A leucine in a loop near the C-terminus of the target, the putative translation initiation factor eIF-2B subunit 2-like protein of Pyrococcus horikoshii, sits among hydrophobic side chains from both the strands and a helix of a 94-residue minibinder. All structures and effects on binding described here are computed predictions, with nothing measured at the bench.

Target sequence: MLPERVLEILREMKRERIKGASWLAKKGAEAFLTLAEELDESLLEDAIMELREEVVKVNPSMASLYNLARFIPVTNRRDILKSRALEFLRRMEEAKRELASIGAQLIDDGDVIITHSFSSTVLEIIRTAKERKKRFKVILTESSPDYEGLHLARELEFSGIEFEVITDAQMGLFCREASIAIVGADMITKDGYVVNKAGTYLLALACHENAIPFYVAAETYKFHPTLKSGDVMLMERDLIRGNVRIRNVLFDVTPWKYVRGIITELGIVIPPRDIQ

Starting binder sequence: MSRSDRYRFRRRRNRRRRDDDLDDDDISESDFDPDGDLVEVLFGDGDAPFPFLPYDAVRYSRRMSRLEARDPSLSPARRRFARFTAARLARMLA

Folding the sequences together gives this model.
């Protein structure tokens, strides 16, 4: 049912280990654009239903893919499909830029920012602070087992930003040198829990113990409108090193009580809570 | 003026609110309802369900930011940031 060019995009999304949730949502929107280009309108409704399901299956721990699929109506109108996919792309880019403008105001001269994993949203905050002539440095983890932290390191080097890479196990040690923590998110649950790269919960605990404010950068399309923390599916992938099988749960869940604020394109909010 | 200053907002009622009579300065942590109303962003000529935030989270966050803006135990920089945050959240409640 799905055209081969769409299947190629889905395969690329499933193989990607480094570029993060924003990139995957962008590729998902491009898959819908490709569908609009390739199929006769008599086939669109069934194909959209199938593609919505396949996009979410790429990573059920990512609210961005869920919200993309939800944003695309089931329609037999090519022009509606195309306009909705383009609009989602536009909103993603605008949200990232506005969030970064807001988030950069958290960064003062002399700050030491600690972060984990790779978020293009967090990168844009850091770049914006640099553009605003703030003097700070970044401590970042390598982010085992995919080492997407090394991609962040390359981006910071290209931007002329001072940084230091640490192993993940050193979060507790180096959190004490930080003045602020900023991480991304793959999902903010309805009850305010943060789903992000495994290790995020450990960083939050270390920050809490050391009174370091822990912020999460999440565009509002990273908020899941219905899913609560107890129902989150944490994606797991095979990982074998030599002859050893390693459990590789890609994400963890950080309770809202450890989060000082969520930086969004609309403002910085205290995480929603489920007191019940 | 940031781009978010151009956004228009709508309160989407999810269920009947007993706290419609509450002043924004009276909202507490126990008043949060994750199933309650939402603040939605309106784009162009149509309603878009994204982006959105829980209405009570916005109200509570604004209250806490206003308290922080006047908290003498916080640095001047933190108080200025709190004022900035409160002003942005206020637009979402208008």
């Amino acid at each position: 049912m799905l055209p081969e060019r769409v299947l190629e995009i889905l395969r690329e999304m499933k193989r990607e280990r480094i570029k993060g949730a924003s990139w995957l949502a962008k590729k998902g929107a491009e898959a819908f654009l490709t569908l609009a280009e390739e199929l006769d309108e008599s086939l669109l409704e069934d194909a959209i239903m199938e593609l919505r399901e396949e996009v979410v299956k790429v990573n059920p721990s990512m609210a961005s893919l869920y919200n993309l699929a939800r944003f695309i109506p089931v329609t037999n109108r090519r022009d509606i499909l195309k306009s909705r996919a383009l609009e989602f792309l536009r909103r993603m880019e605008e949200a990232k830029r506005e969030l970064a403008s807001i988030g950069a105001q958290l960064i003062d001269d002399g700050d030491v920012i600690i972060t984990h994993s790779f978020s293009s949203t967090v990168l844009e905050i850091i770049r914006t602070a640099k553009e605003r002539k703030k003097r700070f440095k970044v401590i970042l983890t390598e982010s085992s087992p995919d080492y997407e932290g090394l991609h962040l390191a390359r981006e910071l080097e290209f931007s002329g930003i001072e940084f230091e890479v640490i192993t993940d196990a050193q979060m507790g040690l180096f959190c004490r040198e930080a003045s602020i923590a900023i991480v991304g998110a793959d999902m903010i649950t309805k009850d305010g829990y943060v789903v992000n790269k495994a290790g995020t919960y450990l960083l939050a605990l270390a920050c809490h113990e050391n009174a370091i404010p822990f912020y999460v950068a999440a565009e509002t399309y990273k908020f899941h409108p219905t899913l609560k923390s107890g129902d989150v599916m944490l994606m797991e992938r095979d990982l074998i090193r030599g002859n050893v099988r390693i459990r590789n749960v890609l994400f963890d869940v950080t309770p809202w009580k450890y989060v000082r604020g969520i930086i969004t394109e609309l403002g910085i909010v205290i995480p929603p809570r489920d007191i019940q | 003026m940031s781009r978010s200053d151009r956004y228009r907002f709508r309160r989407r009622r999810n269920r009947r609110r007993r706290d419609d009579d509450l002043d924004d300065d009276d909202i507490s942590e126990s008043d949060f309802d994750p199933d309650g109303d939402l603040v939605e962003v309106l784009f162009g000529d149509g309603d878009a369900p994204f982006p959105f935030l829980p209405y009570d989270a916005v109200r509570y966050s604004r209250r806490m930011s206003r308290l922080e803006a006047r908290d003498p135990s916080l640095s001047p920089a933190r108080r200025r940031f709190a004022r900035f945050t409160a002003a942005r959240l206020a637009r979402m409640l208008a």

That leucine is Leu266, and binder residues Tyr7, Phe9, Val41, Leu53 and Met92 gather around it. The binder's helices follow the same target loop onward, from Ile268 to Pro272. Each variant is compared with the parent sequence, meaning the best design up to that point.

Phe43Glu puts an acid on the binder's second strand, where the phenyl ring rests against target Arg91. Set against the parent sequence, it is predicted to be equivalent. A salt bridge to the arginine is conceivable, but the variant cannot be placed reliably enough to tell, and Phe43 stays.

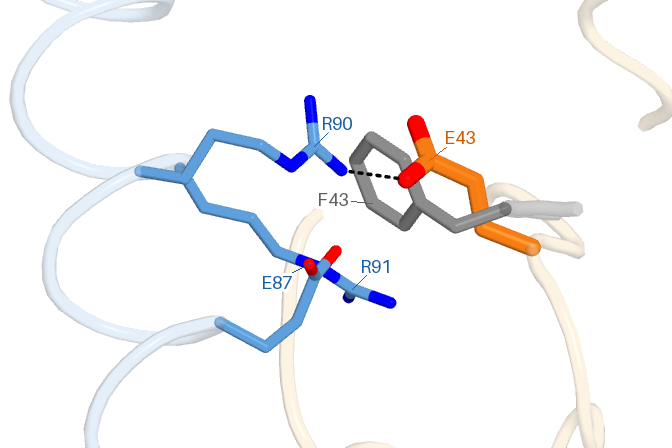
Phe43Glu beside target Glu87, Arg90 and Arg91, with the old side chain gray, the new one orange and target residues blue. Dashes in these pictures mark polar contacts in a single prediction; the description keeps to bonds found in a majority of the models.

Phe9Gln, on the first strand, replaces a ring that touches target Leu266. When binding is modelled, the mutation hurts it. The new arrangement is uncertain, but a polar amide is presumably a poorer cover for a leucine than a phenyl ring is.

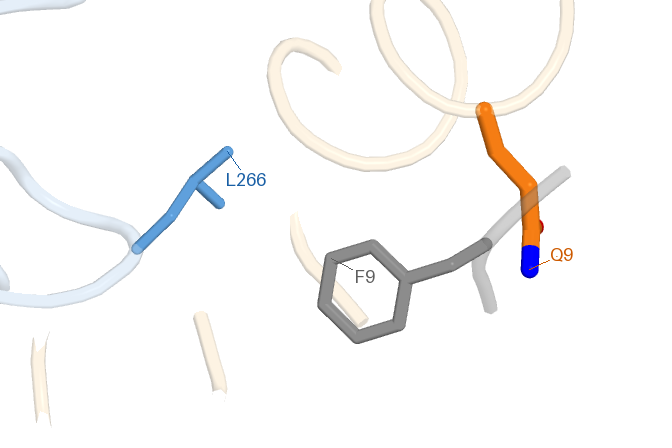
Phe9Gln superimposed on the parent's pose, with target Leu266.

Ser61Asn alters a first-helix serine that lies against target Val269 and hydrogen-bonds to the backbone of Ile270. Predicted binding goes down. There is no trustworthy pose to inspect, though the longer asparagine may not fit where a short hydroxyl reaches the main chain.

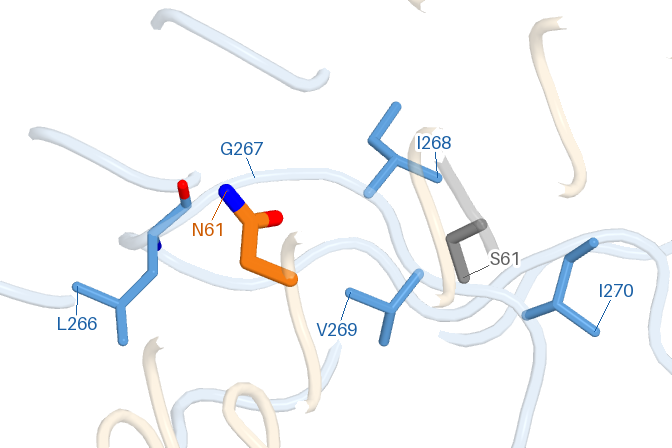
Ser61Asn superimposed on the parent's pose, alongside target Leu266 through Ile270.

Arg88Met removes a charge from the second helix, where the arginine pairs with target Glu98 and leans on Ile102. The computed verdict is no real difference. Methionine might make up in nonpolar contact what it loses in charge, but the geometry is too uncertain to confirm that, and Arg88 remains.

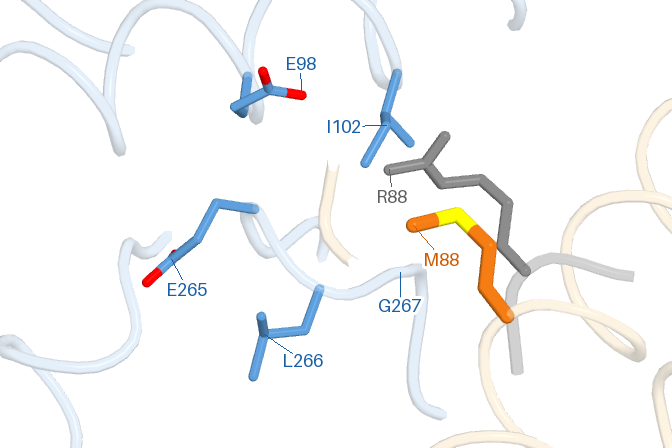
Arg88Met with target Glu98, Ile102 and Glu265 through Gly267.

Thr85Asn, also on the second helix, changes a residue that only grazes target Ile268. In the prediction, this seems to help a great deal. Asn85 sits against Ile268 and hydrogen-bonds to its backbone, while binder Phe81 gains contact with target Ile102. The amide probably reaches a main-chain group that the shorter threonine cannot. This variant becomes the parent sequence.

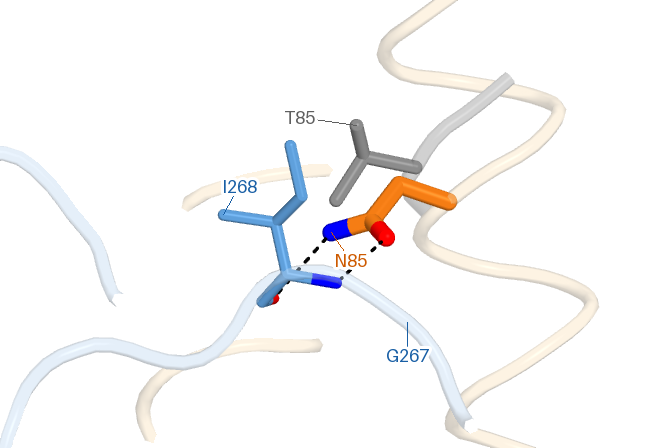
Thr85Asn next to target Gly267 and Ile268.

Phe43Gln returns to the ring lying on target Arg91, this time with a neutral amide. This binder is expected to bind about as strongly as the parent sequence, and it is not kept. Gln43 still rests on Arg91 and adds a hydrogen bond to it involving the backbone, which suggests that the contact does not require an aromatic ring.

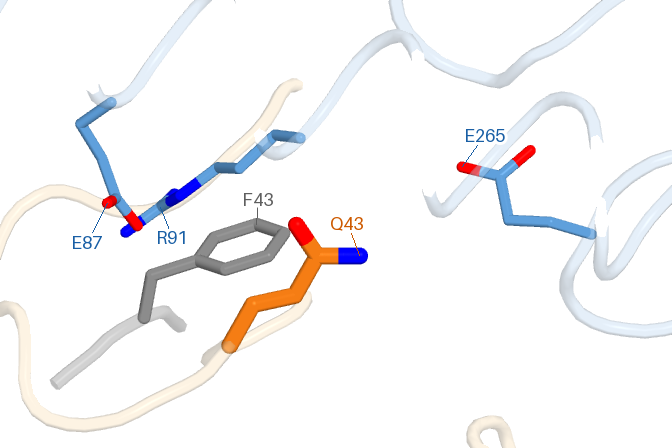
Phe43Gln among target Glu87, Arg91 and Glu265.

Glu29Ser shortens a binder loop residue that, in the current parent, only brushes target Trp256, Arg273 and Ile275. The two sequences come out equivalent in predicted binding, so Glu29 stays. The serine settles against target Pro272 and Arg273 and hydrogen-bonds to the latter's backbone, and binder Ser2 picks up a hydrogen bond to target Glu98. Why these additions bring no benefit is unclear.

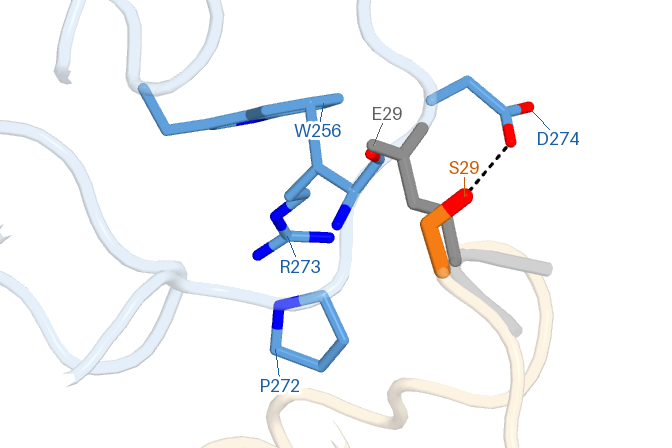
Glu29Ser with target Trp256, Pro272, Arg273 and Asp274.

Asn85Phe puts a ring in place of the amide that touches target Ile268 and bonds to its backbone. On evaluation, it badly hurts modelled binding, and no dependable pose emerges. Phenylalanine cannot make the side-chain hydrogen bond and may crowd the loop. Taken with threonine, it suggests that this position needs a polar group of the right reach.

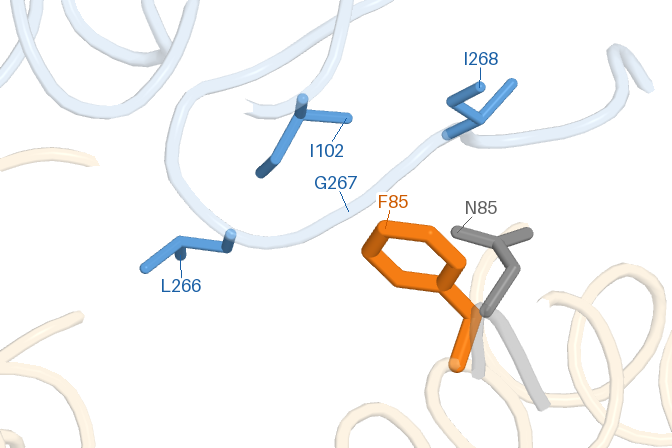
Asn85Phe with target Ile102, Leu266, Gly267 and Ile268.

Asp35Asn neutralizes a binder loop residue that forms salt bridges with target Lys190 and Lys228. Predicted binding essentially stays put, and so does the parent sequence. The asparagine keeps only glancing contact with the lysines, while binder Ser2 gains a hydrogen bond to target Glu98. The charge itself appears dispensable.

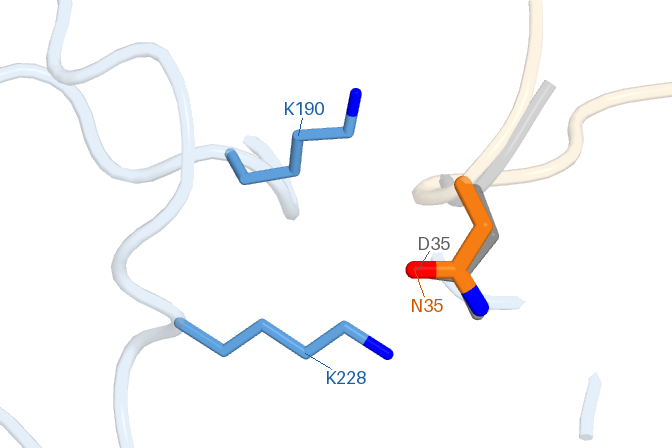
Asp35Asn near target Lys190 and Lys228.

Asp35Leu swaps the same lysine-paired aspartate for a hydrophobic side chain of similar shape. Here the computed call is worse. Leu35 finds no stable partner and the binder shifts. Its Pro51, Phe52 and Leu53 make new contacts with target Leu266, Thr220 and Thr264, respectively, but its Tyr7, Phe32 and Phe43 come away from Leu266, Pro272 and Arg91.

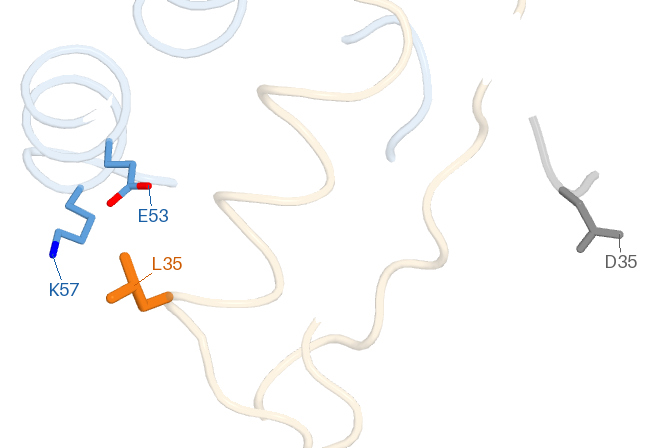
Asp35Leu with the parent binder superimposed on the new pose, showing target Glu53 and Lys57.

Asp35Pro trades those salt bridges for a ring that constrains the backbone. The change seems to hurt predicted binding. Pro35 has no lasting contact with the target, the pose moves, and binder Tyr7 and Phe43 again lose target Leu266 and Arg91. Since asparagine is tolerated and leucine and proline are not, a polar residue facing the lysines may help keep the binder in register.

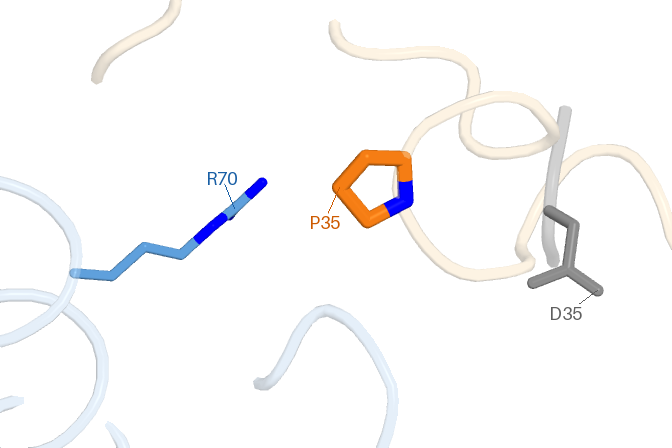
Asp35Pro with the parent binder superimposed on the new pose, showing target Arg70.

Ala57Leu enlarges a first-helix residue that scarcely reaches target Ile270 and Pro272. This binder is predicted to bind more strongly than the parent sequence. Leu57 nestles against target Trp256 and Val269, and binder Phe32 also meets Trp256. Filling this hydrophobic space plausibly outweighs a new approach of like charges, binder Glu29 and target Asp274. Leu57 is carried forward with Asn85.

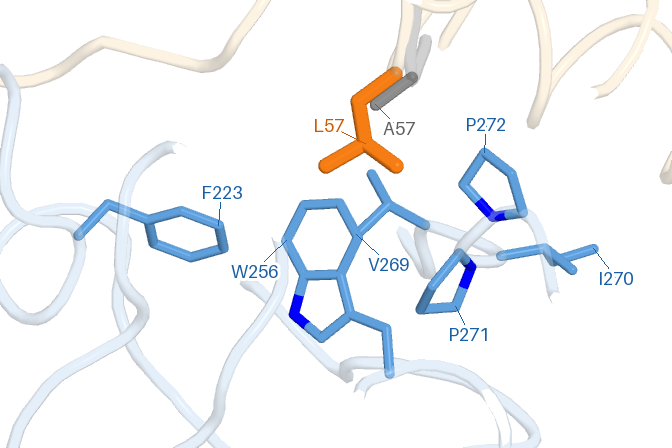
Ala57Leu amid target Phe223, Trp256 and Val269 through Pro272.

Pro51Gly removes a ring from the third strand, where it lies against target Thr220. Relative to the parent sequence, predicted binding is far better. Gly51 itself only skims target Thr220 and Tyr221, but the surrounding interface rearranges. Binder Asp5 forms a salt bridge with target Arg91, and binder Leu38 settles onto Lys190 and Pro225. Meanwhile, binder Asp35 gives up its bridge to Lys190, and Phe43 leaves target Phe71 and Glu87. Freeing the backbone from proline probably lets the sheet seat itself better. Gly51 joins the parent sequence.

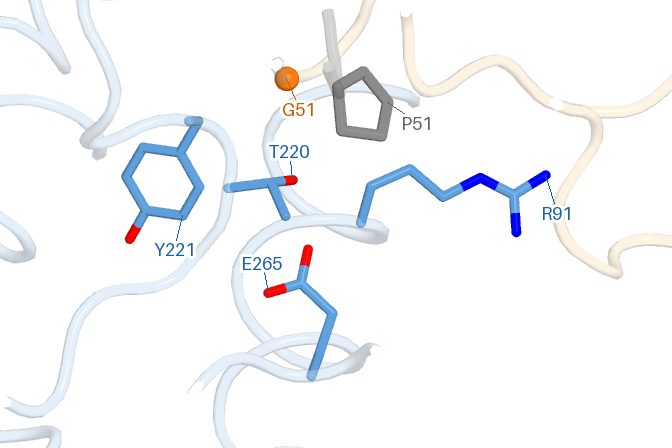
Pro51Gly with target Arg91, Thr220, Tyr221 and Glu265.

Pro34Leu changes a binder loop proline that now rests on target Asp191. When modelled, it neither helps nor hurts binding appreciably, and it is not kept. The leucine retains Asp191 and reaches target Trp256 and Ile275. Binder Gly36 gains a backbone hydrogen bond to target Lys190, while binder Glu29 loses touch with Asp274. These contacts alone do not account for the tie.

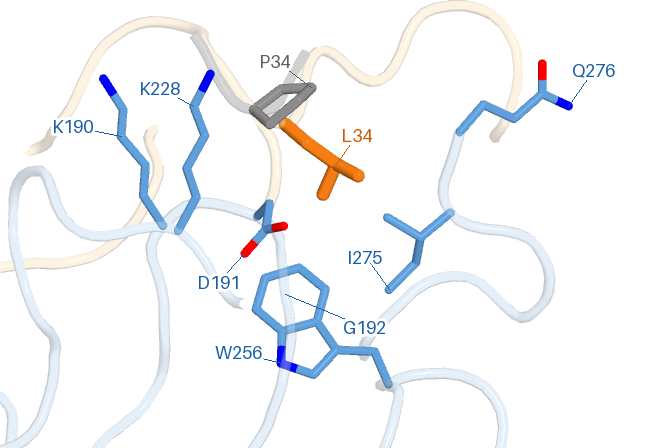
Pro34Leu with target Lys190, Asp191, Trp256, Ile275 and their neighbours.

The best design overall is Pro51Gly/Ala57Leu/Thr85Asn, which has a confidently modelled interface and is predicted to bind far better than the start.

Final binder sequence: MSRSDRYRFRRRRNRRRRDDDLDDDDISESDFDPDGDLVEVLFGDGDAPFGFLPYDLVRYSRRMSRLEARDPSLSPARRRFARFNAARLARMLA

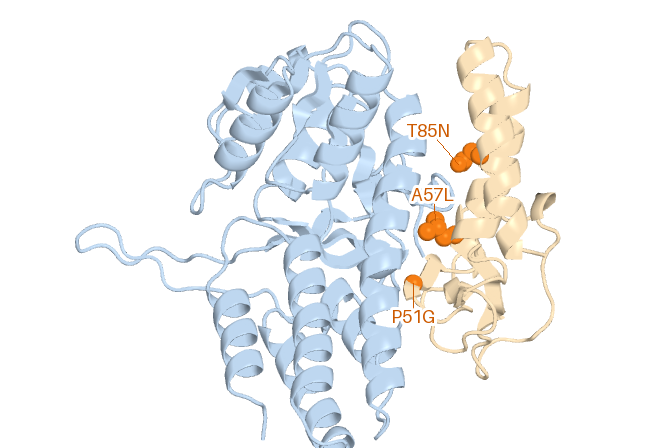
The whole final complex, with the target pale blue, the binder pale orange and the side chains that differ from the start as orange spheres.

The predictions favor a binder that covers the target loop from Leu266 to Pro272 with hydrophobic side chains while hydrogen-bonding to its backbone. That means a nonpolar group such as Phe9 on target Leu266, and a leucine-sized residue at binder position 57 against Trp256 and Val269. The backbone bonds call for polar side chains of matched length, with binder Ser61 reaching Ile270 and Asn85 reaching Ile268. Glycine is preferred to proline at position 51 in the third strand, and aspartate or asparagine suits position 35, near the target's lysines.

Binder positions 29, 34, 43 and 88 tolerate the replacements tried, and added contacts there bring no predicted gain. The changes to avoid, as modelled, are a polar amide at 9, a longer side chain such as asparagine at 61, an aromatic ring at 85, and leucine or proline at 35.